The target is the F0F1 ATP synthase delta subunit from an uncultured Clostridium species.

Target sequence: MYGFLDKRYALALYELAEEQSKVEDFIEDLREISSIIDESEDFKKILDNPKIGKKEKKKIFEDMFAGKTYDEIISFIGLLIDKGRISELDSMIEQFHLIYLERHSMLEGYVKSVIPLTDEEYDKLLGKLEKKYNKKVILKREIDKDILGGLYVKIGNEIMDGSLAGKYKAIRSVMFHSK

Starting nanobody, numbered sequentially along the chain: QVQLQESGGGLVQAGGSLTLSCAVSGLTLRNYILGWFRQAPGKEREFVAAIDGNNGATYYTDSVKGRFTISRDNAKNTVFLQMNSLKPEDTAVYYCAAQLTYTDYRGRSPSSYRYWGQGTQVTVSS

A model of the two together, with the target as the first chain:
Amino acid sequence: MYGFLDKRYALALYELAEEQSKVEDFIEDLREISSIIDESEDFKKILDNPKIGKKEKKKIFEDMFAGKTYDEIISFIGLLIDKGRISELDSMIEQFHLIYLERHSMLEGYVKSVIPLTDEEYDKLLGKLEKKYNKKVILKREIDKDILGGLYVKIGNEIMDGSLAGKYKAIRSVMFHSK
Amino acid sequence: QVQLQESGGGLVQAGGSLTLSCAVSGLTLRNYILGWFRQAPGKEREFVAAIDGNNGATYYTDSVKGRFTISRDNAKNTVFLQMNSLKPEDTAVYYCAAQLTYTDYRGRSPSSYRYWGQGTQVTVSS
Repeated sequence: MYGFLDKRYALALYELAEEQSKVEDFIEDLREISSIIDESEDFKKILDNPKIGKKEKKKIFEDMFAGKTYDEIISFIGLLIDKGRISELDSMIEQFHLIYLERHSMLEGYVKSVIPLTDEEYDKLLGKLEKKYNKKVILKREIDKDILGGLYVKIGNEIMDGSLAGKYKAIRSVMFHSK
Repeated sequence: QVQLQESGGGLVQAGGSLTLSCAVSGLTLRNYILGWFRQAPGKEREFVAAIDGNNGATYYTDSVKGRFTISRDNAKNTVFLQMNSLKPEDTAVYYCAAQLTYTDYRGRSPSSYRYWGQGTQVTVSS
């Protein structure tokens, strides 16, 4: 339910940004606004205070960000406040980012390993993924000792679990299920 | 307005150490990959090190691994490059740079960085 509405709002804003050739500027400003909200106890108190009306919340937001970001972004946040959906801002930023990836034939994912991948290992993995998906792949490297060994790769919605922890869980599941 | 200001450069003898600082204003470090690049006379600007401001993951060019350490302090909005065991080959102007984390996962290409500092000179004498 929320994801559907978030996508529609994000798409509308994305198309406005694209018409002005400002997509990267918009997502940068949206992320900075989200960070300021997350890090400001005063702003959180204002947004969470039921005694402060929506009109007053919008005015406070506008006073803080007017002249520091695009009018379209100020209007968008105002709309979220009007609908009582400001808590969905991060979800809408994610939808905006997913639209960007789709429009640029890109996929985003991560690889987890116990020790850092060498640049050569990373380049080989990246090359295999880009060939498999026929798209540019943005692949973040993460350290996660909980996988115990091997690699755990997630690209879009697809998971390629070559980790030792995953193999151990699979063995245990087969043994448990056989009973 | 985004501003990156490097400091800490200077003249040092081979084997010595320097710490470079990059004071950042107008952006929140956790949303960016922060990098150090260097440019020796007559050469192209080359990647030195980068740090993901969100999760702290670090990346280094091979020639500095084990000698240089990149770090950041998100509370101070500052990025650091600790340079140890300096060699004459490390002589260059060092630049701090920032890119949005979703646009270039490699962090190695100068063309992927949106914001740049003015540079600070590091000279290593033999």

All structures and binding outcomes here are computed, not measured.

What does Y32W+R114S do to the starting nanobody? It is predicted to bind far worse, and the model cannot place it reliably. The binder's Y32 in CDR1 hydrogen-bonds to target E28 and E32, while its R114 in CDR3 forms salt bridges with target D25 and E28. Losing the hydroxyl, the positive charge or both probably weakens the hold on this acidic patch.

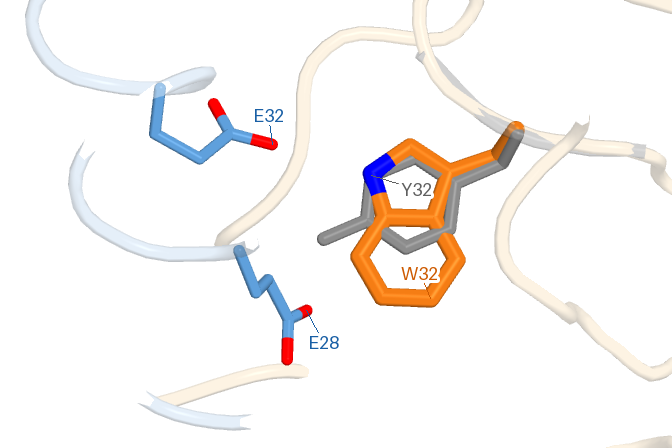
Y32W laid onto the starting pose beside target E28 and E32, with the old side chain gray, the new one orange and target residues blue. Throughout, dashed lines are the polar contacts of just the one model drawn; the text counts only contacts that most of the models share.

How does N54D+Y59F, in CDR2, compare? This mutant comes out ahead in the prediction and becomes the current lead. Binder position 54 had no stable contact, but as aspartate it pairs with the positive charge of target K140. F59 keeps the tyrosine's packing against target R141 and adds target D119 and Y122. Either replacement could account for the gain.

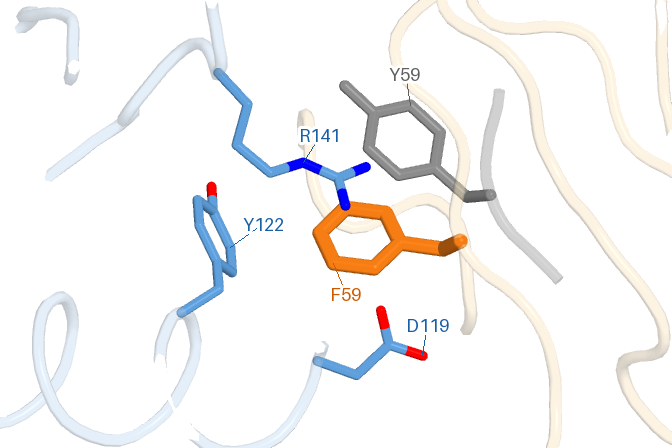
Y59F with target D119, Y122 and R141.

What happens with T28R+N31D+F59Y? Predicted binding falls far below the current lead's, with no dependable pose. In CDR1, the binder's T28 hydrogen-bonds to target E32, and its N31 to target E32 and S35. Aspartate would set a negative charge against that glutamate, although the bulky arginine or the return to tyrosine may also contribute.

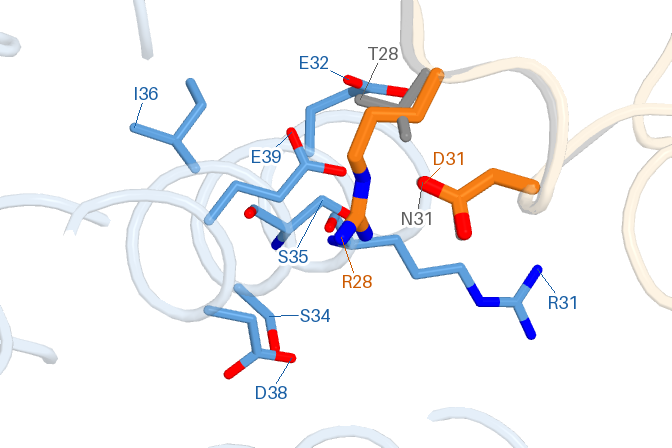
T28R and N31D laid onto the lead's pose, near target R31, E32, S35 and D38.

And N31D+N55T? The mutant comes out far behind in the prediction, again without a reliable placement. A second loss with N31D supports the idea of charge repulsion. It does not settle it, since threonine also replaces the binder's N55, a CDR2 residue that hydrogen-bonds to the backbone of target R141.

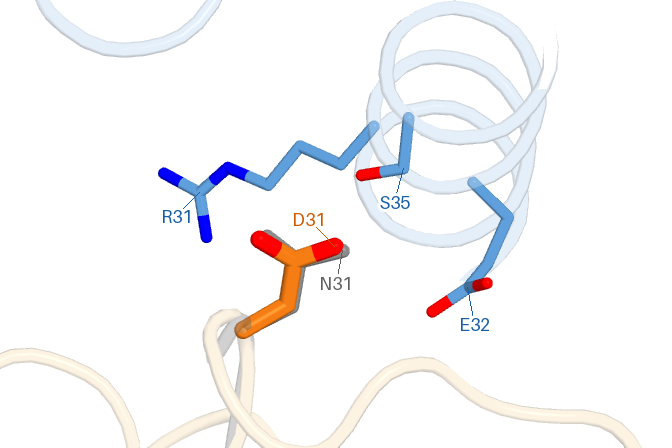
N31D laid onto the lead's pose, with target R31, E32 and S35.

Where does N31H+F59E+L100R land? It is predicted to bind far worse, and its position on the target is uncertain. The replacements alter the binder's hydrogen-bonding N31, put an acid where its F59 packs against acidic target D119, and remove its CDR3 L100, which rests on target E28. Arginine might seem a natural partner for E28, but any benefit is hidden in this combination.

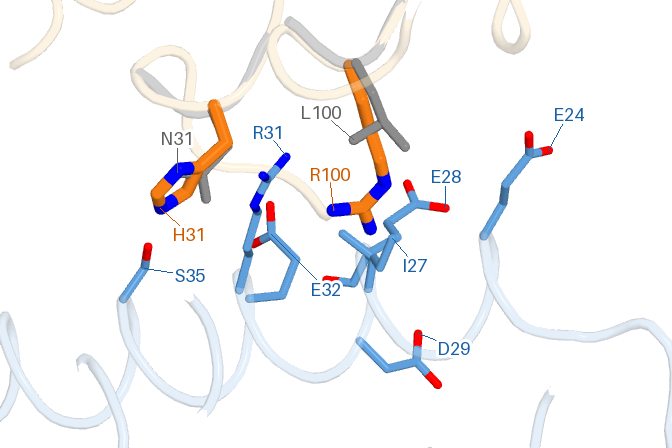
N31H and L100R laid onto the lead's pose, near target E28, R31, E32 and S35.

How does R30Y+R108H fare? The prediction puts it far behind, with no convincing pose. In the current lead, R30 in CDR1 forms a salt bridge with target E39, and R108 in CDR3 with target D123. Tyrosine is neutral and histidine mostly so, which suggests that lost charge pairing is the cost.

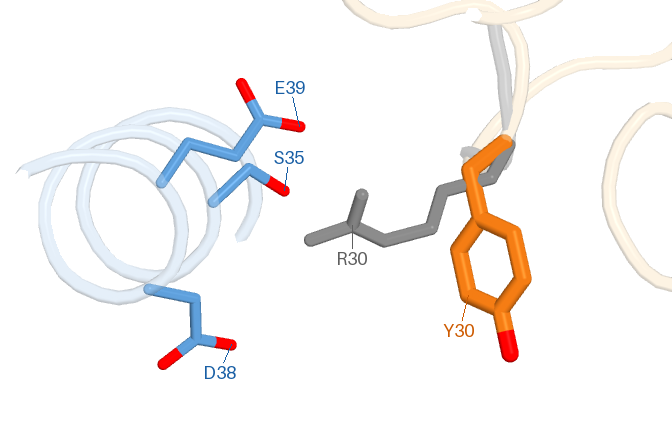
R30Y laid onto the lead's pose, with target S35, D38 and E39.

What about Y32L+Y102F? This pair is predicted to bind far worse and has no trustworthy placement. Leucine cannot make the hydrogen bonds from binder Y32 to target E28 and E32. The binder's Y102, in CDR3, packs against target I27, H97 and Y100. Phenylalanine keeps that ring, so position 32 is the likelier cause, though neither replacement is tested alone.

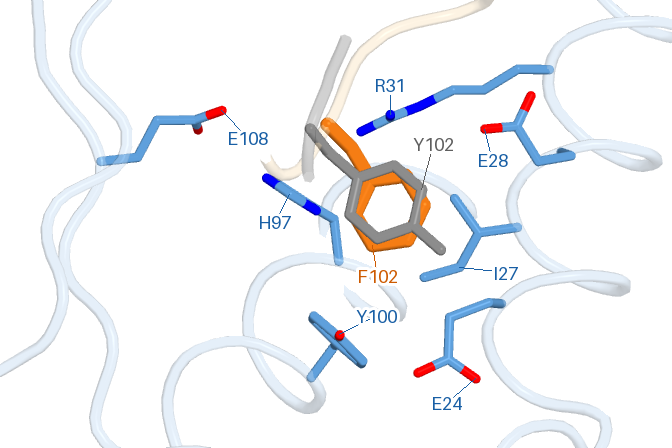
Y102F among target residues including I27, R31, H97 and Y100.

What comes of L29F+A57I? The mutant is predicted to bind better and takes over as the current lead. The binder's A57, in CDR2, only grazed target R141, whereas isoleucine lies against target R141, E142 and I143. A larger hydrophobic side chain plausibly fills spare room along this strand. Position 29 in CDR1 has no consistent contact before or after, although an indirect effect is possible.

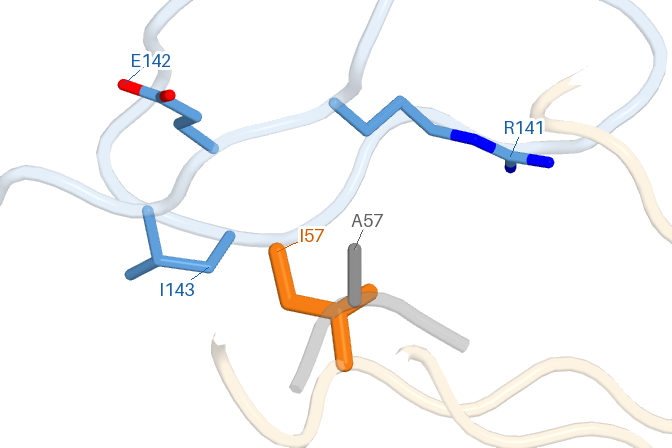
A57I with target R141, E142 and I143.

How does T101Y+Y105L, in CDR3, turn out? It comes out behind in the prediction. The binder's T101 hardly reached the target, and tyrosine now packs against target K140. At binder position 105, however, leucine keeps target I138 and K140 but gives up L139, while binder Y102 loses target E24. Those losses may outweigh the new contact.

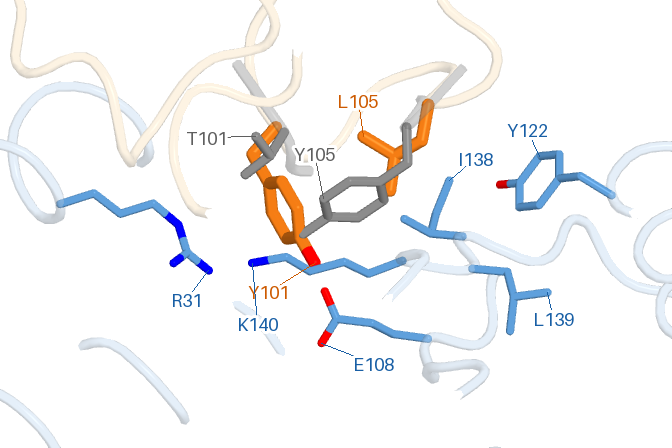
T101Y and Y105L near target I138, L139 and K140.

What is the effect of Y102D+D104Q? Predicted binding is far worse, and the model finds no reliable arrangement. The binder's Y102 covers target E24, I27, H97 and Y100, while its D104 only brushes target I138. Trading a well-packed ring for a small acid next to a glutamate looks like the more costly replacement.

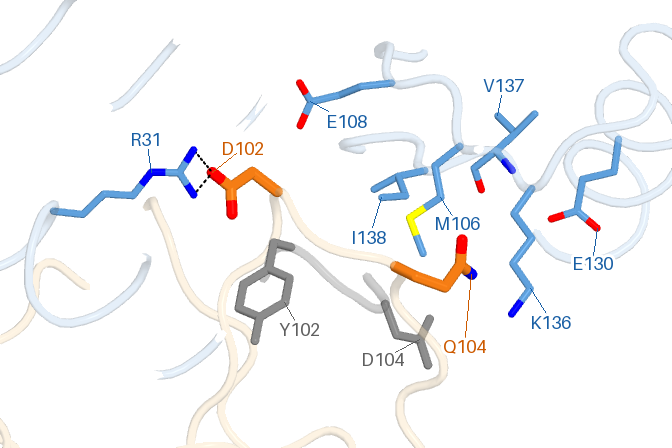
Y102D and D104Q near target R31, E108, K136 and I138.

Where does T101Y+T103V+Y105L stand? It is predicted to bind worse than the current lead. Binder T103 made a backbone hydrogen bond to target K136, which disappears as V103 makes only glancing contact. Yet the binder's Y101 hydrogen-bonds to target K140, and its L105 retains I138, L139 and K140. With this mix of gains and losses, the contacts give no clear explanation.

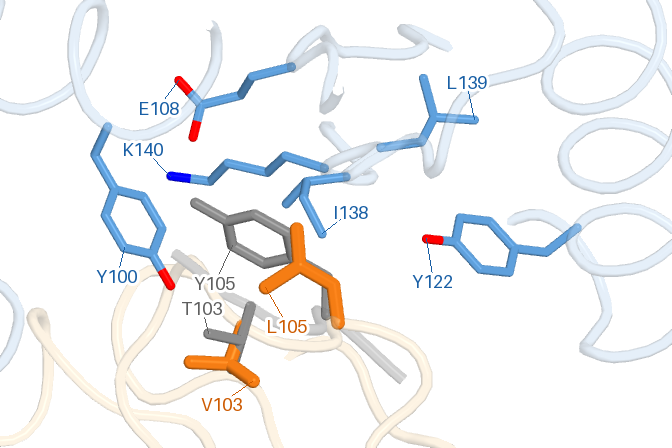
T103V and Y105L near target Y100, I138, L139 and K140.

And T103V+Y105L+P110E? This mutant also trails in the prediction. Binder position 110 has no lasting contact as either proline or glutamate. V103 again lacks the bond to target K136, L105 loses target L139, and binder Y102 slips off target E24 and Y100. CDR3 appears to sit less snugly.

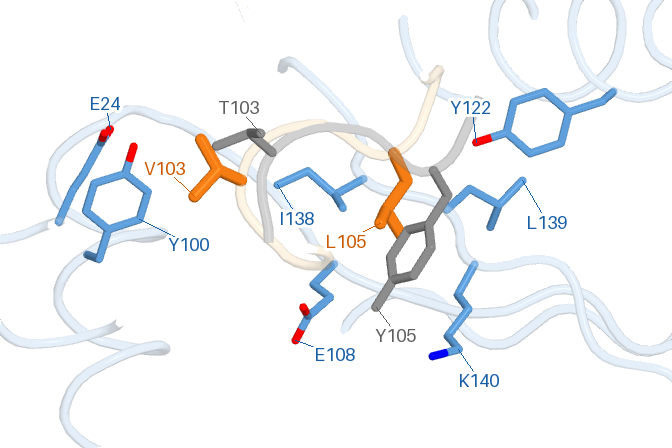
T103V and Y105L with target E24, Y100, I138 and K140.

What does T103V+Y105L do alone? It is predicted to bind worse, so the pair needs no third replacement to fall behind. Binder Y102 loses its packing on target E24, I27 and Y100, and V103 comes only loosely into that area. L105 keeps target I138 and K140. The loop seems to vacate a patch without refilling it.

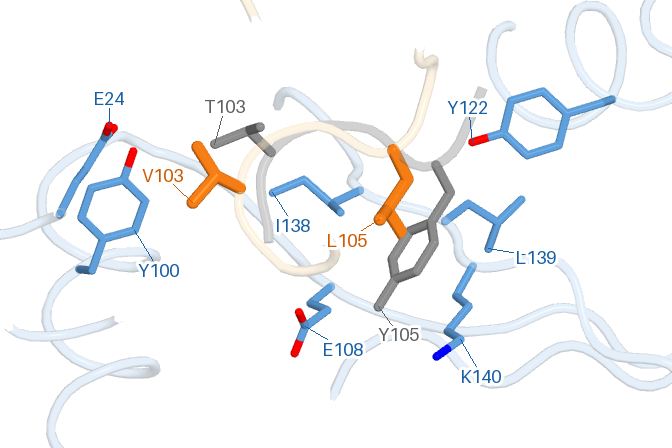
T103V and Y105L beside target E24, Y100, L139 and K140.

How about N55R+Y105W? The mutant comes out far behind in the prediction, with its pose unresolved. Binder N55 bonds to the backbone of target R141, and binder Y105 lies across target I138, L139 and K140. Arginine would bring positive charge to an already basic stretch, and tryptophan may crowd the site.

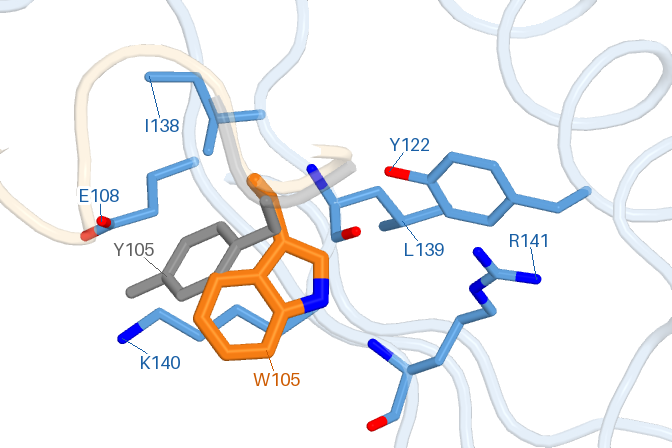
Y105W with target Y122, I138, L139, K140 and R141.

What happens with T103V+Y105L+G107P? It is predicted to bind better and becomes the current lead. Since T103V+Y105L alone fell behind, G107P makes the difference in this background, even though the proline merely skims target R141.

The binder's V103 now packs against target E24, I27 and Y100, taking over the patch that Y102 leaves. Binder Y102 gains a backbone hydrogen bond to target H97, binder D104 forms a salt bridge with target K136, and L105 stays on target I138 and K140. Replacing flexible glycine with rigid proline probably steadies CDR3 in a shape that suits these contacts.

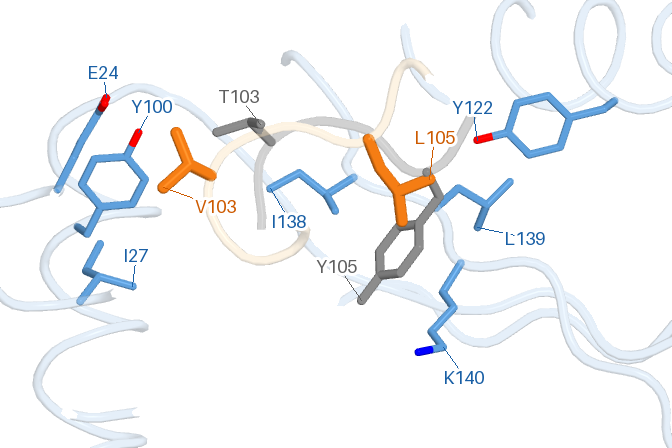
T103V and Y105L with target E24, I27, Y100, I138 and K140.

What does F59N+T101Y bring? The prediction places it ahead, making it the current lead. Binder position 59 switches from packing against target R141 to hydrogen-bonding with it, and Y101 packs against target K140. Elsewhere, binder R106 gains contact with target L126, and binder R108 pairs with target D123. T101Y appeared earlier in losing mutants, so it may depend on the reshaped loop, or F59N may supply the gain.

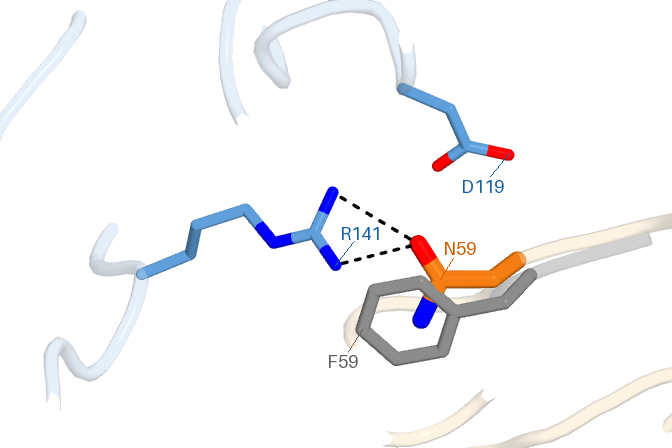
F59N with target D119 and R141.

That mutant is the best design overall and is predicted to bind far better than the start. It carries L29F+N54D+A57I+Y59N+T101Y+T103V+Y105L+G107P.

Final sequence: QVQLQESGGGLVQAGGSLTLSCAVSGLTFRNYILGWFRQAPGKEREFVAAIDGDNGITNYTDSVKGRFTISRDNAKNTVFLQMNSLKPEDTAVYYCAAQLYYVDLRPRSPSSYRYWGQGTQVTVSS

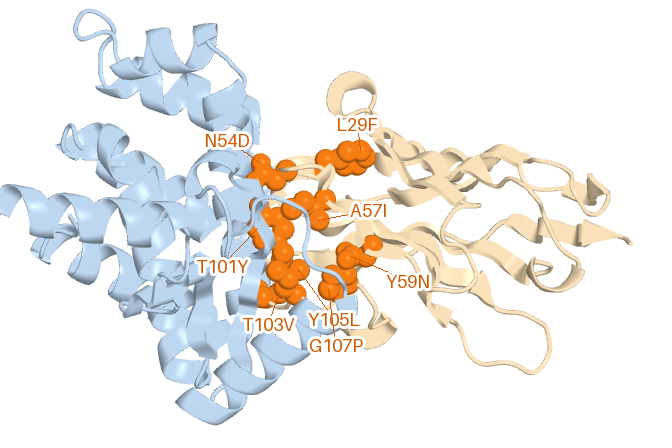
The final complex, with the target pale blue, the binder pale orange and the side chains that differ from the start as orange spheres.

So what does this target want? Along its acidic helix, from D25 to E39, the predictions favor hydrogen-bond donors and positive charges: the binder's T28, N31, Y32 and Y115, with R30 and R114. Binder R106 and R108 meet another acidic patch, at target D119, D123 and E130.

The target's basic strand calls for the opposite charge, with binder D52 and D54 at K140 and binder D104 at K136. Asparagines at binder positions 55 and 59 supply hydrogen bonds to target R141. Packing comes from the binder's I57, Y101 and L105 along that strand, and from its Y102 and V103 around target I27, H97 and Y100. The V103 and L105 pair is favored only with proline at 107.

The predictions argue against stripping the binder's salt-bridging arginines, replacing its N31 or Y32, putting an acid at 102, or combining arginine at 55 with tryptophan at 105. Each warning comes from mutants with several replacements, so the blame on any single position remains an inference.